Student: The target is a DUF2624 domain-containing protein from Bacillaceae, possibly just one domain of it: MKILTMNIYQQIINQKLKTLTPDDLMKYGKQYDIYVSKQQATNVLKLIRKNKNINIFNPDEKNQLLREIARVTSPEVARKLNQLFIKFTS

The starting binder is a nanobody: DVQLVESGGGLVQPGGSLRLSCAASGFTFHLGFVGWFRQAPGKEREFIGTILKIFNETWYAVSEKGRFTISRDNSKNTLYLQMNSLRPEDTAVYYCARVVVIAGGPVPTYWGQGTLVTVSS

Here is the predicted structure of the unmutated complex.
Amino acid sequence: MKILTMNIYQQIINQKLKTLTPDDLMKYGKQYDIYVSKQQATNVLKLIRKNKNINIFNPDEKNQLLREIARVTSPEVARKLNQLFIKFTS
Amino acid sequence: DVQLVESGGGLVQPGGSLRLSCAASGFTFHLGFVGWFRQAPGKEREFIGTILKIFNETWYAVSEKGRFTISRDNSKNTLYLQMNSLRPEDTAVYYCARVVVIAGGPVPTYWGQGTLVTVSS
């Protein structure tokens, strides 16, 4: 029961991350006061897709991804993304 | 003091409709994963659907496509499940649950008592 529910929510989030476009990412970011250029959004999506088996609910994997995102965007973008993740998962 | 209270279940004929409610209290009715589940007699609990507020989307199990609709009334802190074209195999106890993310992933942690839906002639 616990494992089944975990799998479906993880599958939903992973599927969504795989289908986002740079324009989608900019749009969702803007809604949450996170501003990135189209090139930055493109680079973030490349990182996500390079790590296709990432489990963002694992803290070590999430933190490694956030560090990579900071390099192609900014520390402020990564900080805001982490805050948003915490808000939505608490 | 987290509480989730389902209501609206009952006996309905095949082809009928029901609207279930999940009244939430004791927490910010908030961006976590809140969803609908059901458990038929002798079967494991199964996922029906959820609201993903970060994307402003609802997500449904494939088996329930087109018949069930999830909505929310923010002023009442209430989640709804509209069920149409009900079939005998929809007979089950229906639950809403708040899913909390722990190490290793999201886990349904807070459950309501359930509301029984019986679809029979």

How does it sit on the target?

Tutor: Every structure and outcome here is computed, and none has been tested experimentally. Numbering runs sequentially along each chain, without an antibody scheme.

The nanobody lies against a mostly helical surface. Its F33, F47, T50, L52 and V99 gather around target Y9 and I12. In CDR2, I54 rests against target Y32, L84 and F88, while F55 and E57 meet target K16. L31 in CDR1 and R98 in CDR3 reach the target's C-terminal end. This is our first working design.

Student: What happens with the mutation I54N in CDR2?

Tutor: It comes out far behind in the prediction. Isoleucine fits against target Y32, L84 and F88 and makes a backbone hydrogen bond to Y32. With asparagine, the nanobody cannot be placed reliably. A polar amide probably suits this greasy patch poorly, and I54 stays.

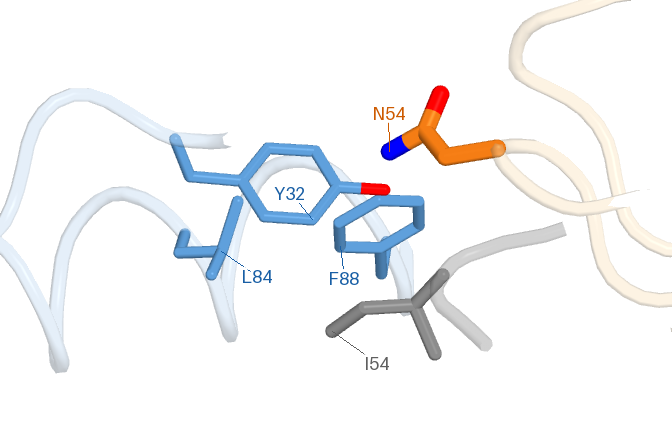
I54N laid onto the earlier pose, with the old side chain gray, the new one orange, and target Y32, L84 and F88 blue. Dashes in these pictures mark polar contacts in a single prediction; the text goes by what most predictions agree on, which may be fewer bonds.

Student: And I54L at the same position?

Tutor: That comes out level with the working design. Leucine still touches target Y32, L84 and F88, though the backbone hydrogen bond is gone. This suggests that hydrophobic bulk matters more here than that bond or the exact branching. I54 is kept.

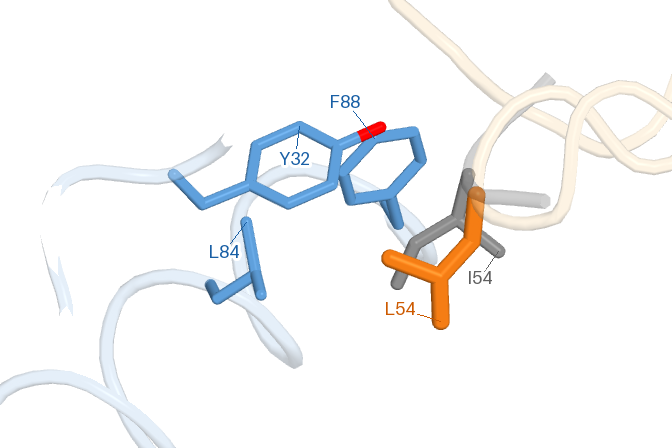
I54L beside target Y32, L84 and F88.

Student: What about L52H, also in CDR2?

Tutor: The prediction puts it far behind. Leucine lies against target I12, whereas the histidine variant has no trustworthy pose. A polar ring may be a poor partner for that aliphatic side chain, so L52 remains.

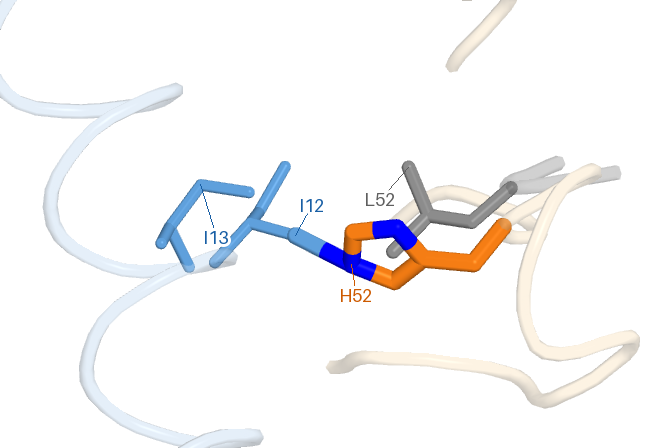
L52H with target I12 and I13.

Student: How does P108Y in CDR3 fare?

Tutor: It comes out ahead and joins the working design. Proline only grazes target T5, and tyrosine makes no consistent contact. The pose shifts, however: binder F33 gains target F88, while binder P106 leaves target Y9 and F57. Replacing a rigid proline may let the loop settle differently.

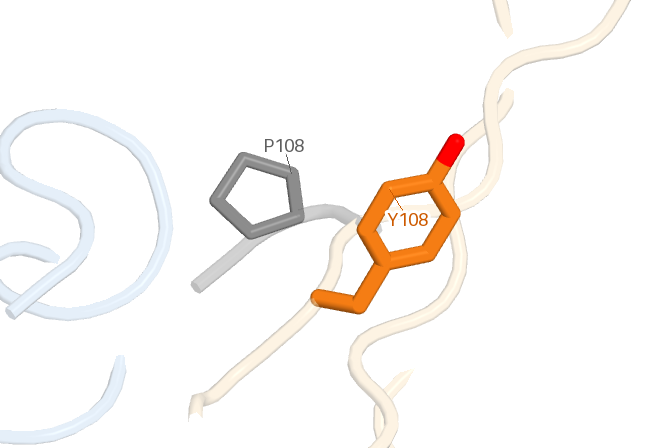
P108Y, with the old binder laid onto the new pose and no target residue near enough to draw.

Student: What does L31I do in CDR1?

Tutor: The prediction is essentially unchanged. Leucine leans on target K87 and F88, while isoleucine just brushes F88. That packing seems dispensable, but with nothing gained, L31 stays.

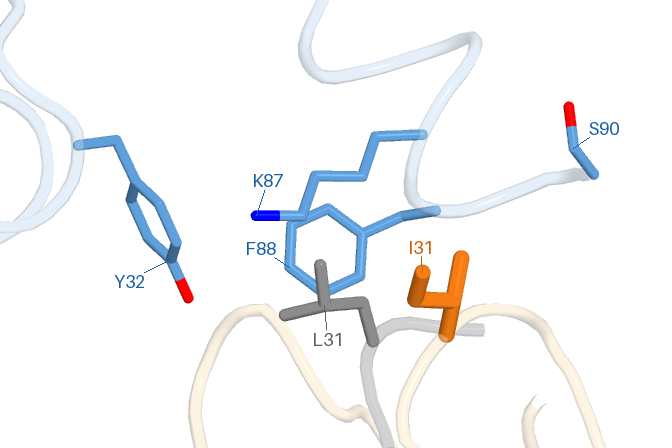
L31I with target Y32, K87, F88 and S90.

Student: And the trial of V107L in CDR3?

Tutor: It comes out even. Both side chains sit against target M6 and F57, so the extra carbon appears to add little. The working design keeps V107.

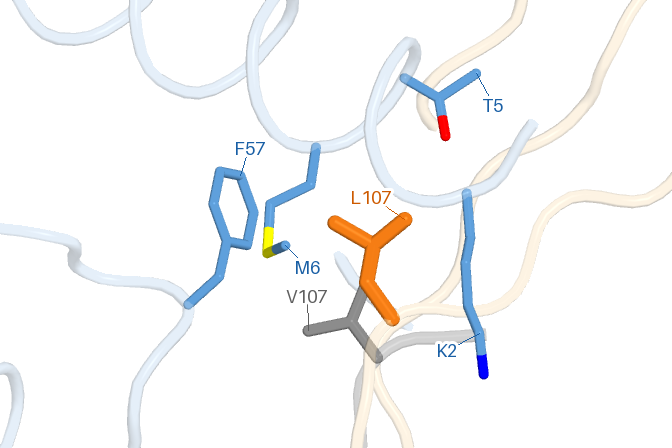
V107L with target K2, T5, M6 and F57.

Student: How about F55V in CDR2?

Tutor: This one falls behind in the prediction. Phenylalanine spans target K16 and Y28, but valine reaches only Y28. The pose also moves: binder F33 trades target I13, F88 and T89 for I8, binder E57 gains a hydrogen bond to target Y28, and binder W59 meets target Q11. Valine may be too small to hold the earlier arrangement, and F55 is retained.

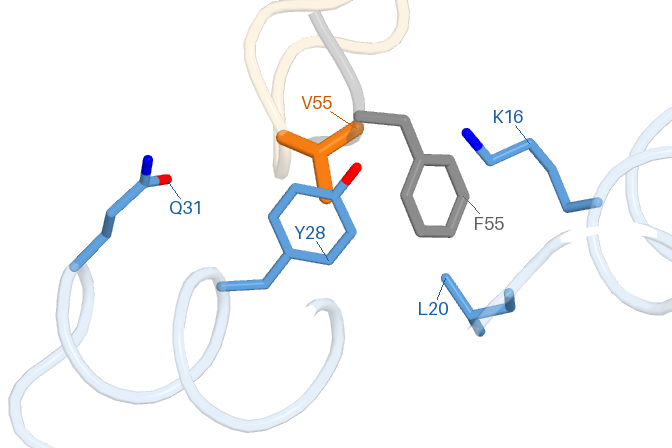
F55V with target K16, L20, Y28 and Q31.

Student: What comes of G105L in CDR3?

Tutor: It comes out neither ahead nor behind. Glycine skims target P59, and leucine finds no lasting partner. The added bulk apparently has nothing to rest on, so G105 stays.

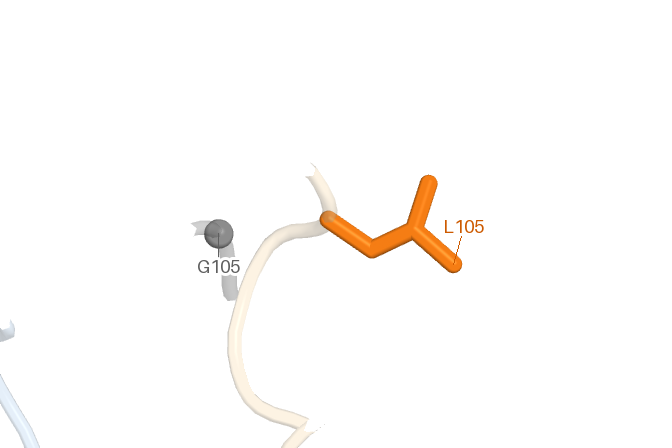
G105L, with no target residue close enough to show.

Student: And R98W in the same loop?

Tutor: It comes out behind. Arginine hydrogen-bonds to the backbone of target S90, whereas tryptophan has no stable contact. Binder F55 picks up target L20, which evidently does not compensate. Arginine's long, flexible hydrogen-bond donor probably suits the end of the target chain better, and it is kept.

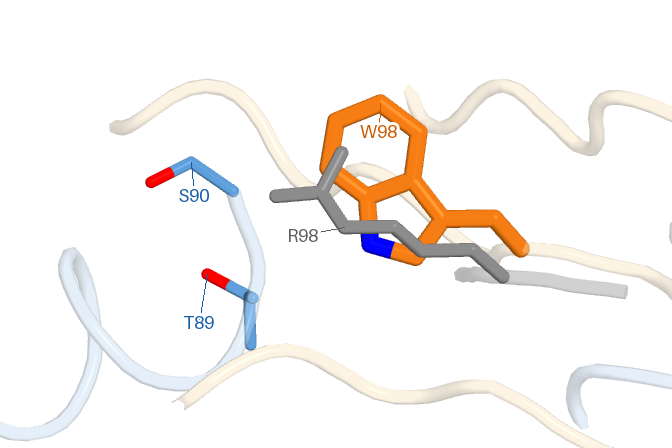
R98W near target T89 and S90.

Student: Back in CDR2, what does I54T give?

Tutor: It lands far behind in the prediction. Isoleucine's fit against target Y32, L84 and F88 gives way to an uncertain pose. Threonine is branched like isoleucine, but smaller and polar. Together with asparagine and leucine, it points to a need for a sizeable hydrophobic side chain. I54 remains.

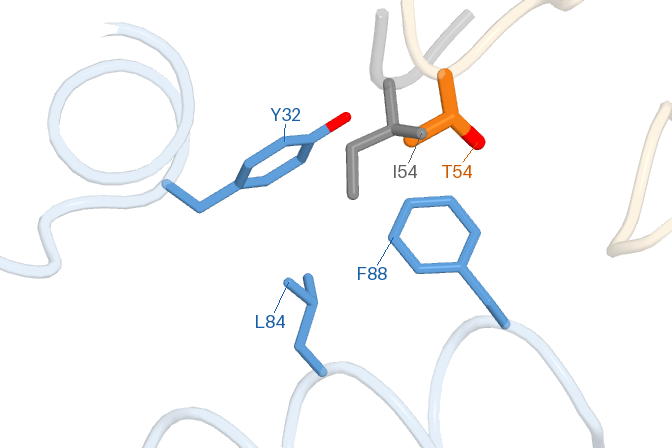
I54T with target Y32, L84 and F88.

Student: What about Y108I in CDR3?

Tutor: The two come out level, and Y108 stays. Neither residue holds a steady contact with the target here. That fits the idea that the earlier gain comes from removing proline more than from adding an aromatic ring.

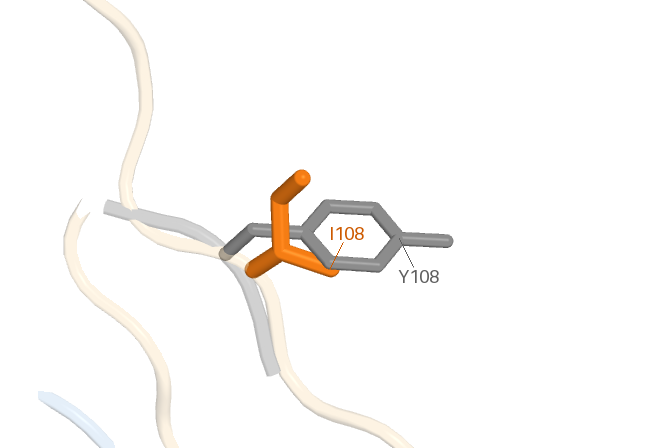
Y108I, with no target residue within drawing range.

Student: How does L31T in CDR1 compare?

Tutor: It is about even in the prediction. Leucine's contact with target K87 and F88 is replaced by a hydrogen bond to the backbone of target S90. Binder G32 gains a backbone-to-backbone hydrogen bond with target F88, while binder F33 loses its contact with that residue. The polar gains may offset the lost packing. L31 is carried forward.

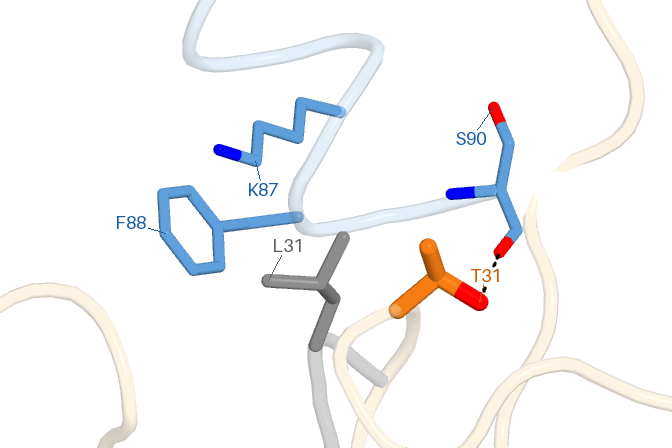
L31T with target K87, F88 and S90, the old binder laid onto the new pose.

Student: What happens with V99L in CDR3?

Tutor: The prediction puts it ahead, and the working design now carries V99L/P108Y. Valine touches only target Y9, while leucine also reaches target T5, M6 and F57. Its greater length probably fills this largely hydrophobic site more fully.

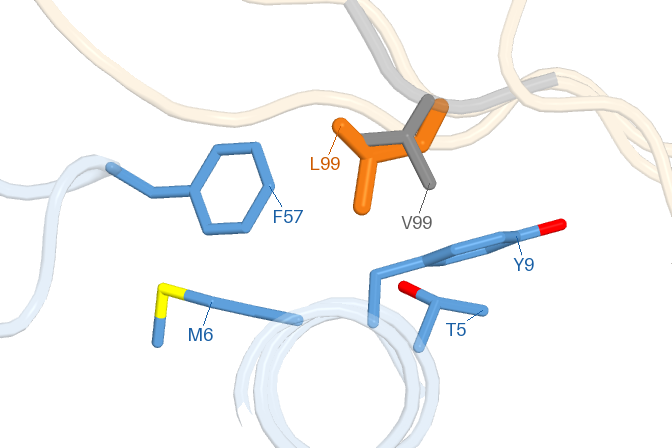
V99L among target T5, M6, Y9 and F57.

Student: And F29N in CDR1?

Tutor: That comes out ahead and is kept too. Phenylalanine has no consistent target partner, whereas asparagine hydrogen-bonds to the backbone of target K87. A small amide seems more useful at this edge than a large ring.

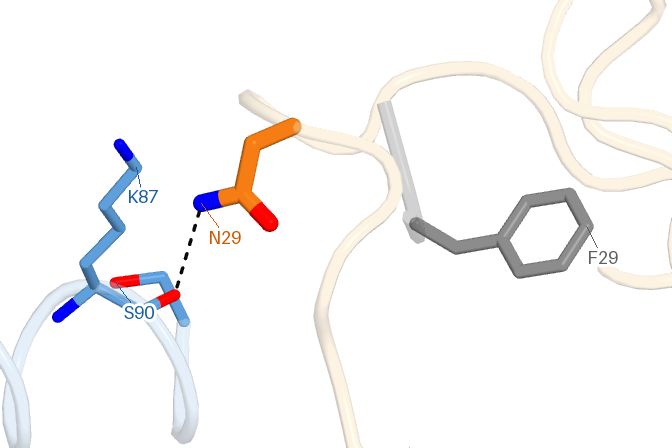
F29N with target K87 and S90, the old binder laid onto the new pose.

Student: What does L99I do in CDR3?

Tutor: It drops behind in the prediction, so L99 stays. Isoleucine keeps target T5, Y9 and F57 but misses M6. CDR1 changes as well: N29 loses its hydrogen bond to target K87, and L31 leaves target K87 and F88. In exchange, binder H30 meets target K87, and binder V34 makes a backbone hydrogen bond to target Y9. Isoleucine and valine both branch next to the backbone, which may fit this site less well than leucine's more distant fork.

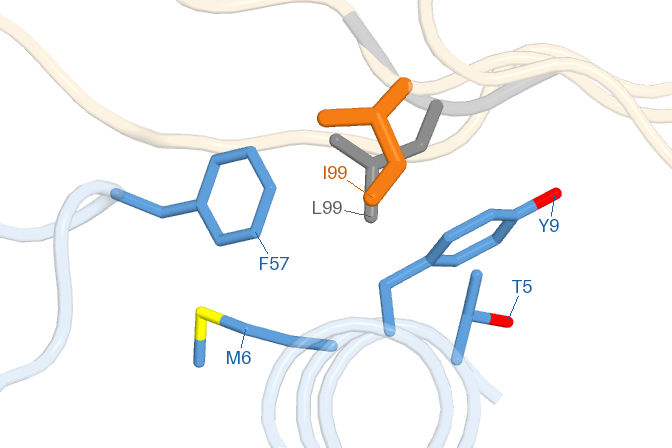
L99I among target T5, M6, Y9 and F57.

Student: How about F55W in CDR2?

Tutor: It comes out level, leaving F55 in place. Tryptophan retains target K16 and Y28 and adds I13, but binder L52 loses target I12. Either aromatic ring seems adequate, with the gain and loss perhaps cancelling.

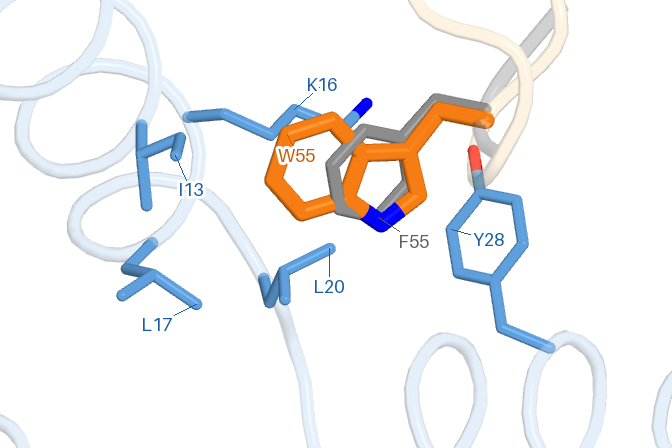
F55W with target I13, K16, L17, L20 and Y28.

Student: Which design is best overall?

Tutor: The one carrying F29N/V99L/P108Y, which comes out far ahead of the start and has a confidently predicted interface. Its sequence is: DVQLVESGGGLVQPGGSLRLSCAASGFTNHLGFVGWFRQAPGKEREFIGTILKIFNETWYAVSEKGRFTISRDNSKNTLYLQMNSLRPEDTAVYYCARLVVIAGGPVYTYWGQGTLVTVSS

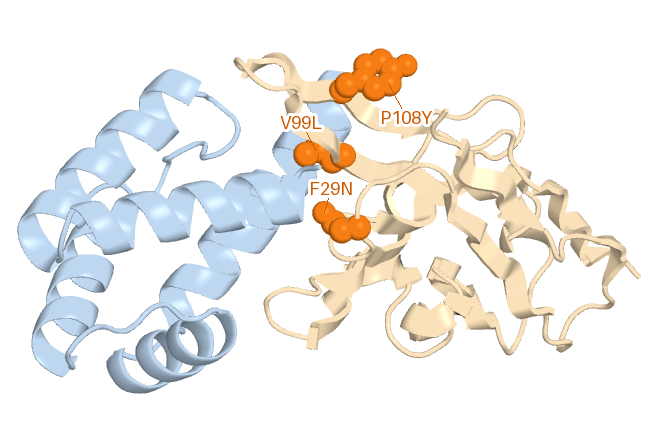
The final complex, with the target pale blue, the binder pale orange and the side chains of F29N/V99L/P108Y as orange spheres.

Student: So what does this target want from a binder?

Tutor: The predictions favor well-fitted hydrophobic side chains across its helices. That means leucine at binder position 99 for target T5, M6, Y9 and F57, and leucine at 52 for target Y9 and I12. They also favor isoleucine or leucine at binder position 54 for target Y32, L84 and F88, and an aromatic ring at 55 for target K16 and Y28. In the final model, binder F33 packs broadly around target Y9 and F88, binder T50 hydrogen-bonds to target Y9, and binder E57 forms a salt bridge with target K16, though no trial tests these positions.

At the target's C-terminal end, the predictions favor polar side chains that can bond to its backbone, as binder N29 and R98 do. Binder position 108 does well with tyrosine, which touches target K2 in the final model, or with isoleucine. Binder positions 31, 105 and 107 tolerate the mutations tried.

On the binder, the predictions argue against polar replacements at 52 or 54, a small side chain like valine at 55, tryptophan at 98, branching next to the backbone at 99, and proline at 108.